# Shaping an antibody to the helices and loop of a MerR protein

A phenylalanine in a loop between two helices is the landmark of this site, with an arginine and an aspartate just before it and leucines along the helices on either side. The target is a MerR DNA-binding protein from Nitrobacteraceae, possibly a single domain of it, and the binder is an antibody Fv. All structures and binding effects described here, however reasonable they seem, are computed rather than measured.

Target: MKSAIELVVAAYVDTNQLSALQDLKVHRETLAASVRNRMDFNFGVLLGQLDDDIREIEAGIRRLRASMEARPAVES

Starting design: VH: QVQLVQSGAEVKKPGASVKVSCKASGYIFTWYFMNWVRQAPGQGLEWIGVILVEFDLTWLDQKFKDRVTITVDKSTSTAYMELSSLRSEDTAVYYCAREVLKPGVMPYWGQGTLVTVSS VL: EIVLTQSPATLSLSPGERATLSCRASESLILKGVNRLNWFQQKPGQPPKLLIHAASTLESGVPSRFSGSGSGTDFTLTISSLEPEDFAVYFCQQNYKSPWTFGGGTKVEIK

Here is the predicted structure of the unmutated complex.
Amino acid sequence: MKSAIELVVAAYVDTNQLSALQDLKVHRETLAASVRNRMDFNFGVLLGQLDDDIREIEAGIRRLRASMEARPAVES
Amino acid sequence: QVQLVQSGAEVKKPGASVKVSCKASGYIFTWYFMNWVRQAPGQGLEWIGVILVEFDLTWLDQKFKDRVTITVDKSTSTAYMELSSLRSEDTAVYYCAREVLKPGVMPYWGQGTLVTVSS
Amino acid sequence: EIVLTQSPATLSLSPGERATLSCRASESLILKGVNRLNWFQQKPGQPPKLLIHAASTLESGVPSRFSGSGSGTDFTLTISSLEPEDFAVYFCQQNYKSPWTFGGGTKVEIK
Repeated sequence: MKSAIELVVAAYVDTNQLSALQDLKVHRETLAASVRNRMDFNFGVLLGQLDDDIREIEAGIRRLRASMEARPAVES
Repeated sequence: QVQLVQSGAEVKKPGASVKVSCKASGYIFTWYFMNWVRQAPGQGLEWIGVILVEFDLTWLDQKFKDRVTITVDKSTSTAYMELSSLRSEDTAVYYCAREVLKPGVMPYWGQGTLVTVSS
Repeated sequence: EIVLTQSPATLSLSPGERATLSCRASESLILKGVNRLNWFQQKPGQPPKLLIHAASTLESGVPSRFSGSGSGTDFTLTISSLEPEDFAVYFCQQNYKSPWTFGGGTKVEIK
């Protein structure tokens, strides 16, 4: 079963939405930075999920950029 | 703009339960922590708990652990707080409050829901 | 849990006067070099309004007559020259560790 993040990333890649992928990455990174090394809540599960999400988003950005470079010179 | 619109006032008897709703608009509902805070008449503020909607992760004040359930409905952008086994000291205005991406920094508040517990 | 003690309980002043409100924490609120202390204003029948986070950072739209200072356990909210709309109750709140806690408030009322 694909995770929720895998489905979201695939949808943005399939619809050529690079800025949406970048915004999602910034959100996950901002949240991770804000909660990292806080001892007051058990954020370990959240940080693990955020790190996994960031990896998937980055892979999606790489795929989308690669497809944009490979795009033939066709006027749209 | 961010708006948090809460359900209307409730009158309950001791031992009953109440479920307060908070409908969010103007932002990506799943991206931010949603807190619940209460204020008894003429008193200060008391934090109840928080949910991070994207990951369905919930943290509660230990005082409320056995009586409070915090949930969301992502399809309607609505958060819920249910308090069971009501007592007269639970009479308060209940607020939802959205954080920015800094834990415990809450610039956006609902209008409040008065819950009155009386025999 | 962290106890926040506000003083005075009531501050009776006239418009144009300077208000100085104190908040003392039961332990230091510094985490990663940042004071995790926030200030709220509340008027009757309204939700709390966030004025200041991180002890001294003004929220967008908050007038510059409001300022926050202090560090560790001792914090101050200052209103340099009171306007009619500033007569309200003020709460400090800590976001150093769960549960988030609030002070008992200082009521700033017209003399």

Antibody residues carry the prefix VH or VL and are numbered sequentially along each chain. Residues without a prefix belong to the target. Each step mutates the running best, which at first is the starting design. Because mutations arrive together, their individual effects can only be inferred.

## The aromatic loop and its flanking helices

Step 1 combines VH E54->D and VH L57->M in CDR-H2 with VL S98->R in CDR-L3. The original residues form a salt bridge with R28, touch L46 and rest against F41, respectively. Predicted binding is weaker. The aspartate keeps the bridge but loses the packing, the methionine adds V45, and the arginine reaches D40 and F43. Both VL 98 and VL W100 lose F41, which may outweigh the gains.

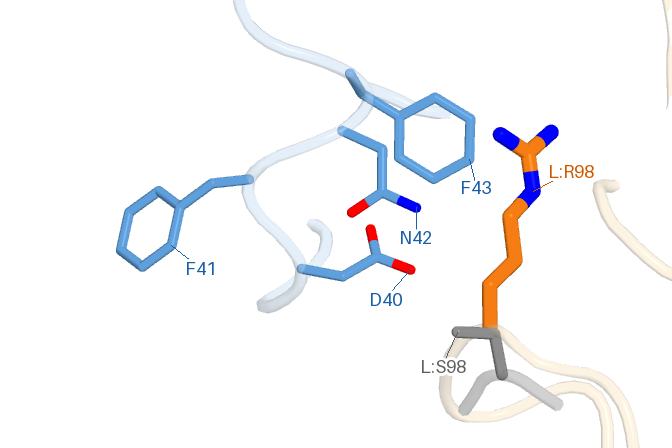
VL S98->R beside D40, F41 and F43, with the old side chain gray, the new one orange and target residues blue. Each close-up shows one of several predicted models, with close polar atoms joined by dashes; the discussion ignores those that don't recur across predictions.

Step 2 makes VH W59->L, at a framework-adjacent ring covering F41 and F43, and VH L101->H, where CDR-H3 lies against H27 and T30 and hydrogen-bonds through its backbone to S34. The pair is predicted to be very damaging. The leucine only grazes D40 and the histidine retains just T30, so lost nonpolar cover is a likely cause.

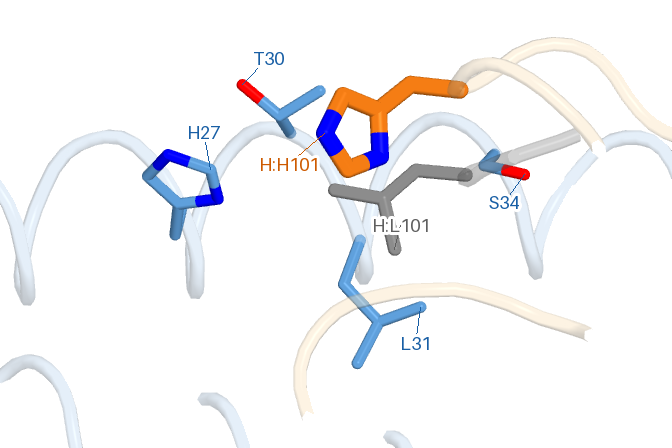
VH L101->H near H27, T30, L31 and S34.

Step 3 pairs VH L52->W, which contacts L31 and L46, with VH K102->S, at the fringe of S34. The variant underperforms in silico. Tryptophan adds V35, F43 and L50, but VH E54 and VH F55 lose packing against R28, and VH F55 also leaves L50. The larger ring may displace its neighbours.

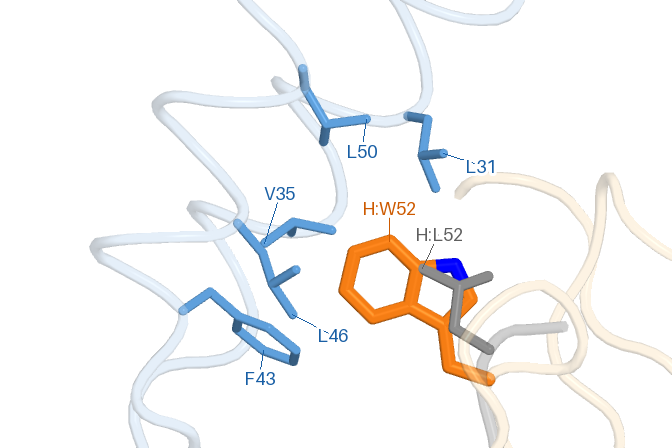
VH L52->W among L31, V35, F43, L46 and L50.

Step 4 introduces VH F55->Y, VH L101->F and VH P103->K. The phenylalanine lies across R28, L46, Q49 and L50, the leucine meets H27, T30 and S34, and the proline touches S34 and R38. Predicted binding is much weaker. Tyrosine keeps its contacts and adds hydrogen bonds to R28 and D53, so suspicion falls on CDR-H3, which loses the backbone bond to S34 and its contact with R38.

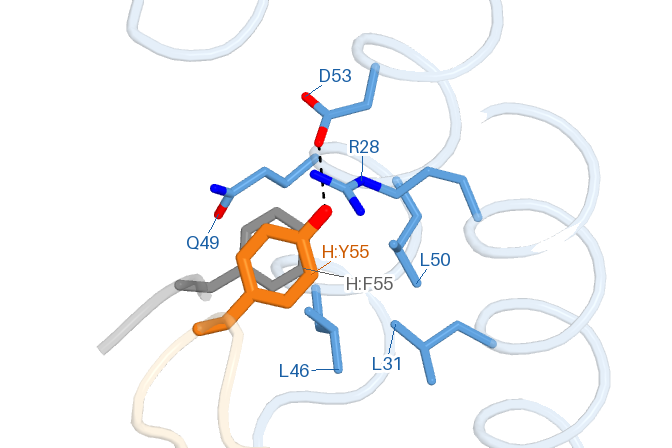
VH F55->Y beside R28, L46, Q49, L50 and D53.

Step 5 tests VH F33->V, VH L57->F and VL K32->N, whose original partners are F43, L46 and the backbone of R36. The set is predicted to destabilize the complex severely. No reliable binding arrangement emerges, so contacts cannot identify the cause.

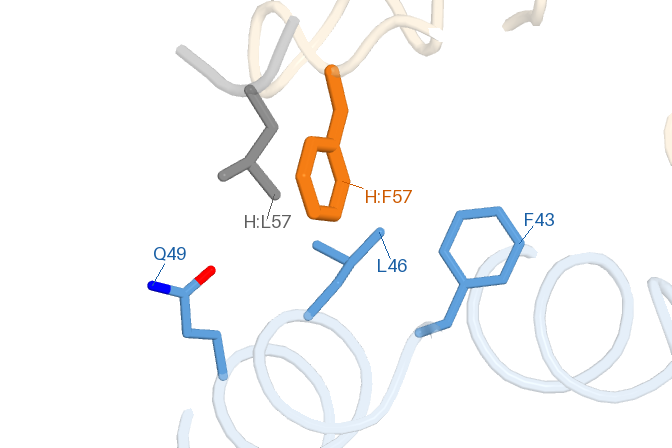
VH L57->F near F43, L46 and Q49.

## The R28 and D53 edge

Step 6 makes VH F55->R on the patch around L46, along with VL L31->W and VL N95->H, both at residues contacting R38. The combination is predicted to be tolerated, with little change, and is not kept. Arginine forms a salt bridge with D53 and a hydrogen bond with Q49, but sits near the like charge of R28. Tryptophan spreads over N37, R38 and M39, while histidine makes no lasting contact. Gains and losses may cancel.

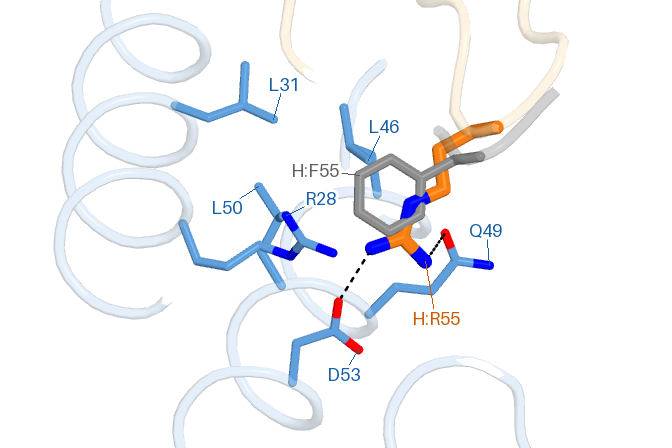
VH F55->R between R28, Q49 and D53.

Step 7 tries VH F55->E on that same patch, with VL R36->N, close to the like-charged R38, and VL W100->F, against F41. These mutations are expected to hurt badly. Asparagine hydrogen-bonds to R38, but the new phenylalanine loses F41. Glutamate abandons the leucines and approaches D53, plausibly trading hydrophobic contact for repulsion.

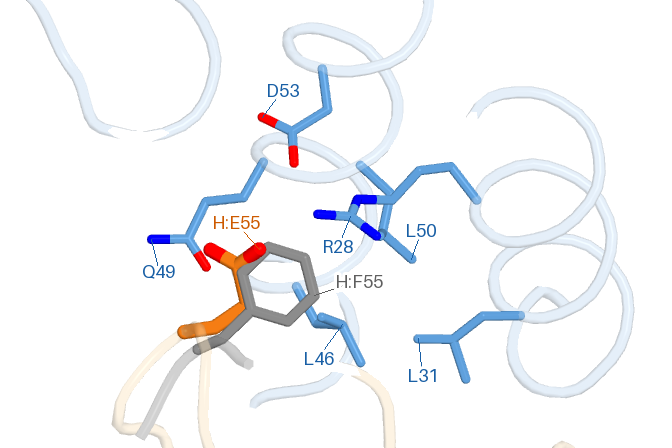
VH F55->E near R28, L46, Q49 and D53.

## The N37 to D40 stretch and the neighbouring helix

Step 8 joins VH L101->T, facing H27, T30 and S34, to VL Y96->G, whose backbone bonds to R38. The variant greatly underperforms in silico. Its placement on the target is uncertain, leaving the reason open.

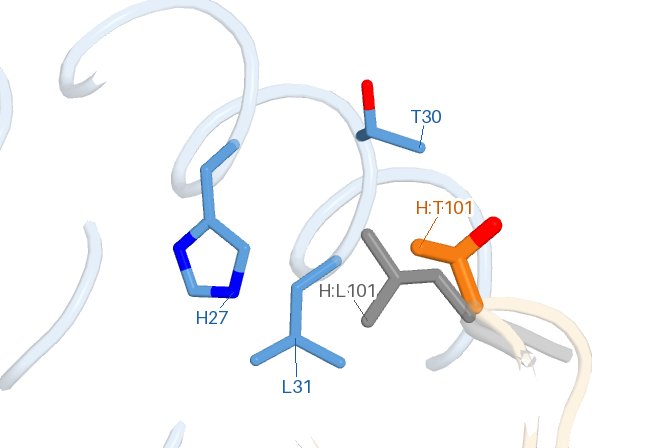
VH L101->T, overlaid on the earlier design's pose, near H27, T30 and L31.

Step 9 makes VL L31->Y, against R38, and VL S98->G, against F41. Predicted binding is stronger, and both mutations enter the running best. Tyrosine keeps R38 and hydrogen-bonds to the backbone of N37, while the glycine backbone bonds to D40. A polar ring and a flexible glycine may together fit the loop more closely.

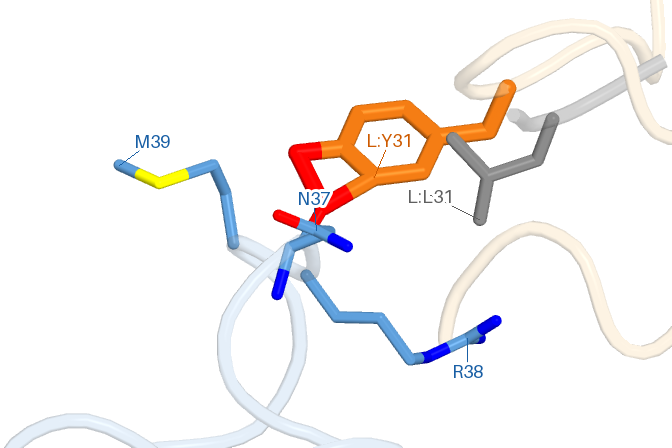
VL L31->Y beside N37, R38 and M39.

Step 10 combines VH L57->F, at L46, with VH L101->Y, at H27, T30 and S34, and VL Y96->P, at R38. The result is predicted to be highly damaging. Phenylalanine adds F43 and tyrosine hydrogen-bonds to H27, but the backbone bonds to S34 and R38 disappear, as does that from VH W31 to H27. Proline's rigid backbone and the bulkier VH 101 could each disturb the fit.

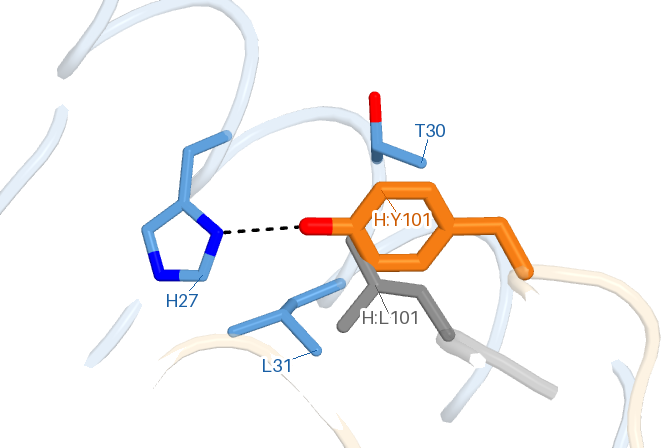
VH L101->Y near H27, T30 and L31.

Step 11 introduces VH W31->G, VH F33->L and VL Y31->R. These rings contact, in turn, D23, L24 and H27; F43; and N37 and R38. Predicted binding is far weaker. The model finds no dependable pose, perhaps because so much aromatic surface goes at once.

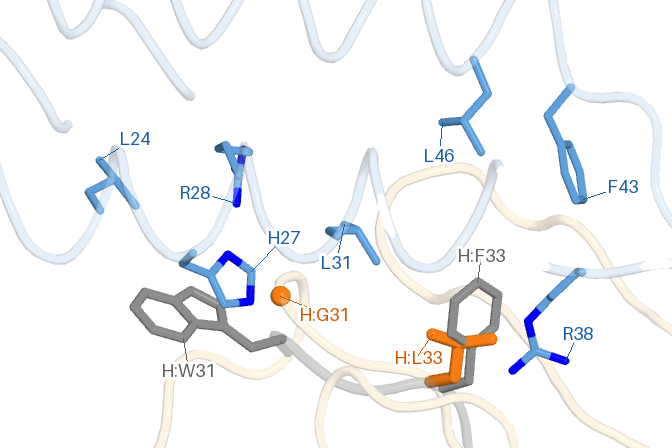
VH W31->G and VH F33->L facing L24, H27, L31 and F43.

## The hydrophobic face and the loop beside it

Step 12 makes VH F55->Y on the patch around L46, VH P103->T, where proline now touches S34, V35 and F43, and VL W100->F, at F41. The variant outperforms the running best in silico and replaces it. Tyrosine again bonds to R28 and D53, threonine has no steady partner, and phenylalanine meets D40 and F41. VH F33 gains V35 and VH V50 gains F41, although the VL backbone bonds to R38 go. Two of these mutations appeared in weaker variants earlier, which shows how much their companions can matter.

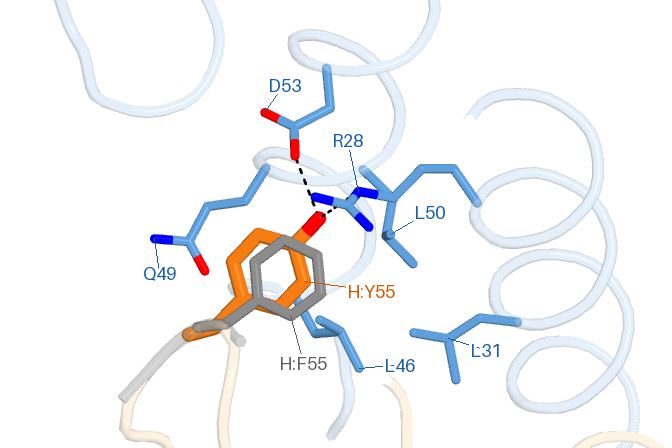
VH F55->Y facing R28, L46, L50 and D53.

Step 13 tests VH F33->R, against L31, V35 and F43, with VH L57->I, against L46, and VH G104->Y, which skims R38. The set is predicted to destabilize the complex greatly. No trustworthy pose results, though a charge would be expected to sit poorly among the nonpolar partners of VH 33.

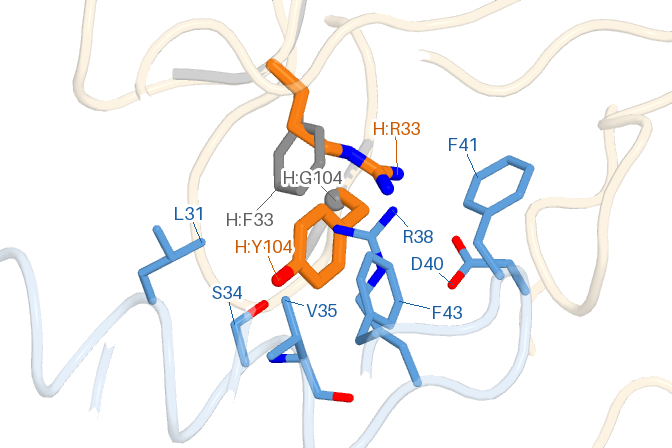
VH F33->R and VH G104->Y, overlaid on the earlier design's pose, near L31, V35, R38 and F43.

Step 14 makes VH Y55->H, where tyrosine spans the patch from R28 to D53, VH K102->Q, at T30, and VL Y31->Q, over N37, R38 and M39. This is expected to hurt considerably. Histidine keeps the D53 bond but loses L50 and the R28 bond. VH Q102 retains T30, and VL Q31 bonds to the loop backbone. Polar contacts may not repay the loss of the larger rings.

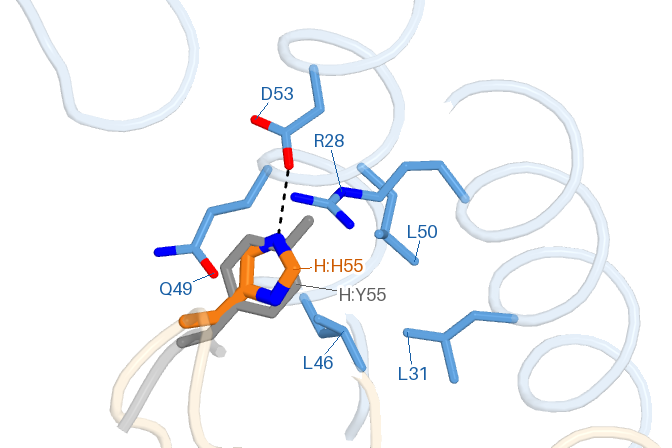
VH Y55->H beside R28, L46, Q49 and D53.

Step 15 reverses two mutations with VH Y55->F, at the residue bonded to R28 and D53, and VL F100->W, at D40 and F41. It adds VH V105->I, which has no steady target contact. The combination is predicted to be advantageous and becomes the running best. Phenylalanine keeps the hydrophobic packing, and tryptophan adds a hydrogen bond to D40. This design differs from that of step 9 only by VH T103 and VH I105. Neither grips the target, so they may act by reshaping CDR-H3.

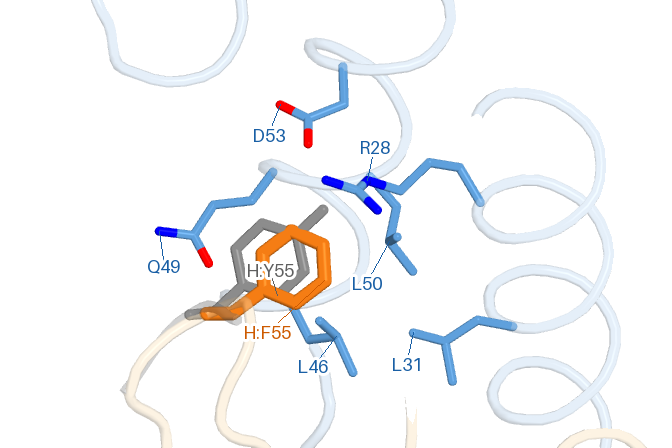
VH Y55->F against R28, L46, Q49 and L50.

## Around R38 and F43

Step 16 combines VH V50->I, against F41, with VL R36->K, now bonded to the backbone of N37, and VL Y96->S, which touches M39 and pairs backbones with D40. Predicted binding falls sharply. Isoleucine and lysine lose their partners, and the serine backbone bonds to R38 instead. Even conservative substitutions seem able to shift the fit to this loop.

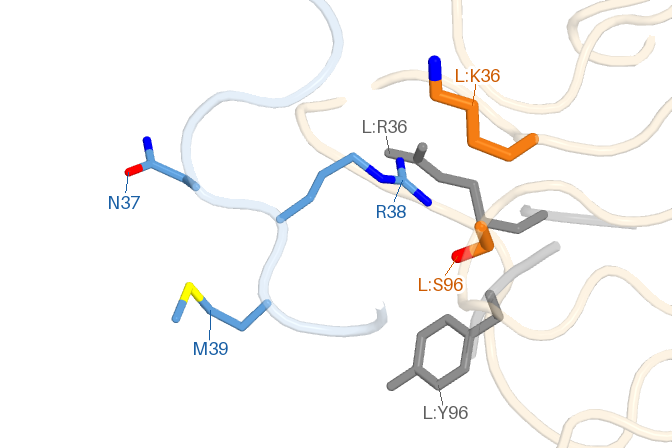
VL Y96->S and VL R36->K near N37, R38 and M39.

Step 17 pairs VH F33->E, against L31, V35 and F43, with VH L52->M, against L46. The variant underperforms heavily in silico. No pose is well supported, but the cost of burying a carboxylate is a plausible explanation.

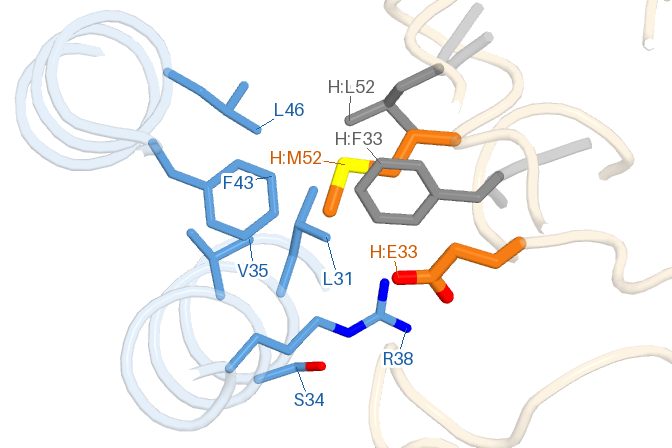
VH F33->E and VH L52->M near L31, V35, F43 and L46.

Step 18 makes VH T103->E and VH G104->L, which brush S34 and R38 respectively, and VL Y31->F, over N37, R38 and M39. The set is expected to hurt. Glutamate finds no partner, leucine contacts S34, N37 and R38, and VL F31 loses R38. VH F33 moves from V35 and F43 toward R38, suggesting that added bulk unsettles the hydrophobic centre.

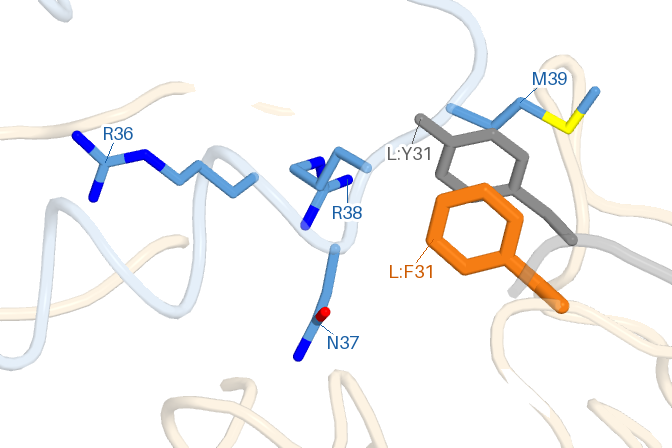
VL Y31->F beside R36, N37, R38 and M39.

## What this target wants

The best design is that of step 15, carrying VH P103->T, VH V105->I, VL L31->Y and VL S98->G. Its predicted binding is much stronger than the starting design's, and its interface is modelled with confidence.

Final design: VH: QVQLVQSGAEVKKPGASVKVSCKASGYIFTWYFMNWVRQAPGQGLEWIGVILVEFDLTWLDQKFKDRVTITVDKSTSTAYMELSSLRSEDTAVYYCAREVLKTGIMPYWGQGTLVTVSS VL: EIVLTQSPATLSLSPGERATLSCRASESLIYKGVNRLNWFQQKPGQPPKLLIHAASTLESGVPSRFSGSGSGTDFTLTISSLEPEDFAVYFCQQNYKGPWTFGGGTKVEIK

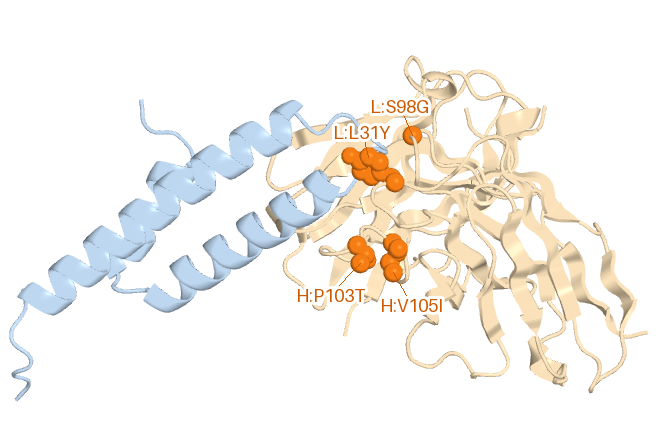
The final complex, with the target pale blue, the binder pale orange and side chains that differ from the start as orange spheres.

The predictions favor aromatic and aliphatic cover on the helices: VH W31 over L24 and H27, VH F33 against L31, V35 and F43, VH F55 on L46 and L50, and leucines at VH 52, 57 and 101. Every variant replacing VH F33 or VH L101 is predicted to be far weaker, although none changes either alone. Salt bridges lie alongside, from VH E54 to R28 and VH E99 to R38.

At the loop, they favor enclosing F41 with VH W47, VH V50, VH W59 and VL W100, laying VL Y31 over N37 to M39, and pairing the backbones of VL Y96 and VL G98 with D40. They argue against charge at VH 33, an acid facing D53, and extra bulk at VH 52 or 104 that gains contacts while loosening those of its neighbours.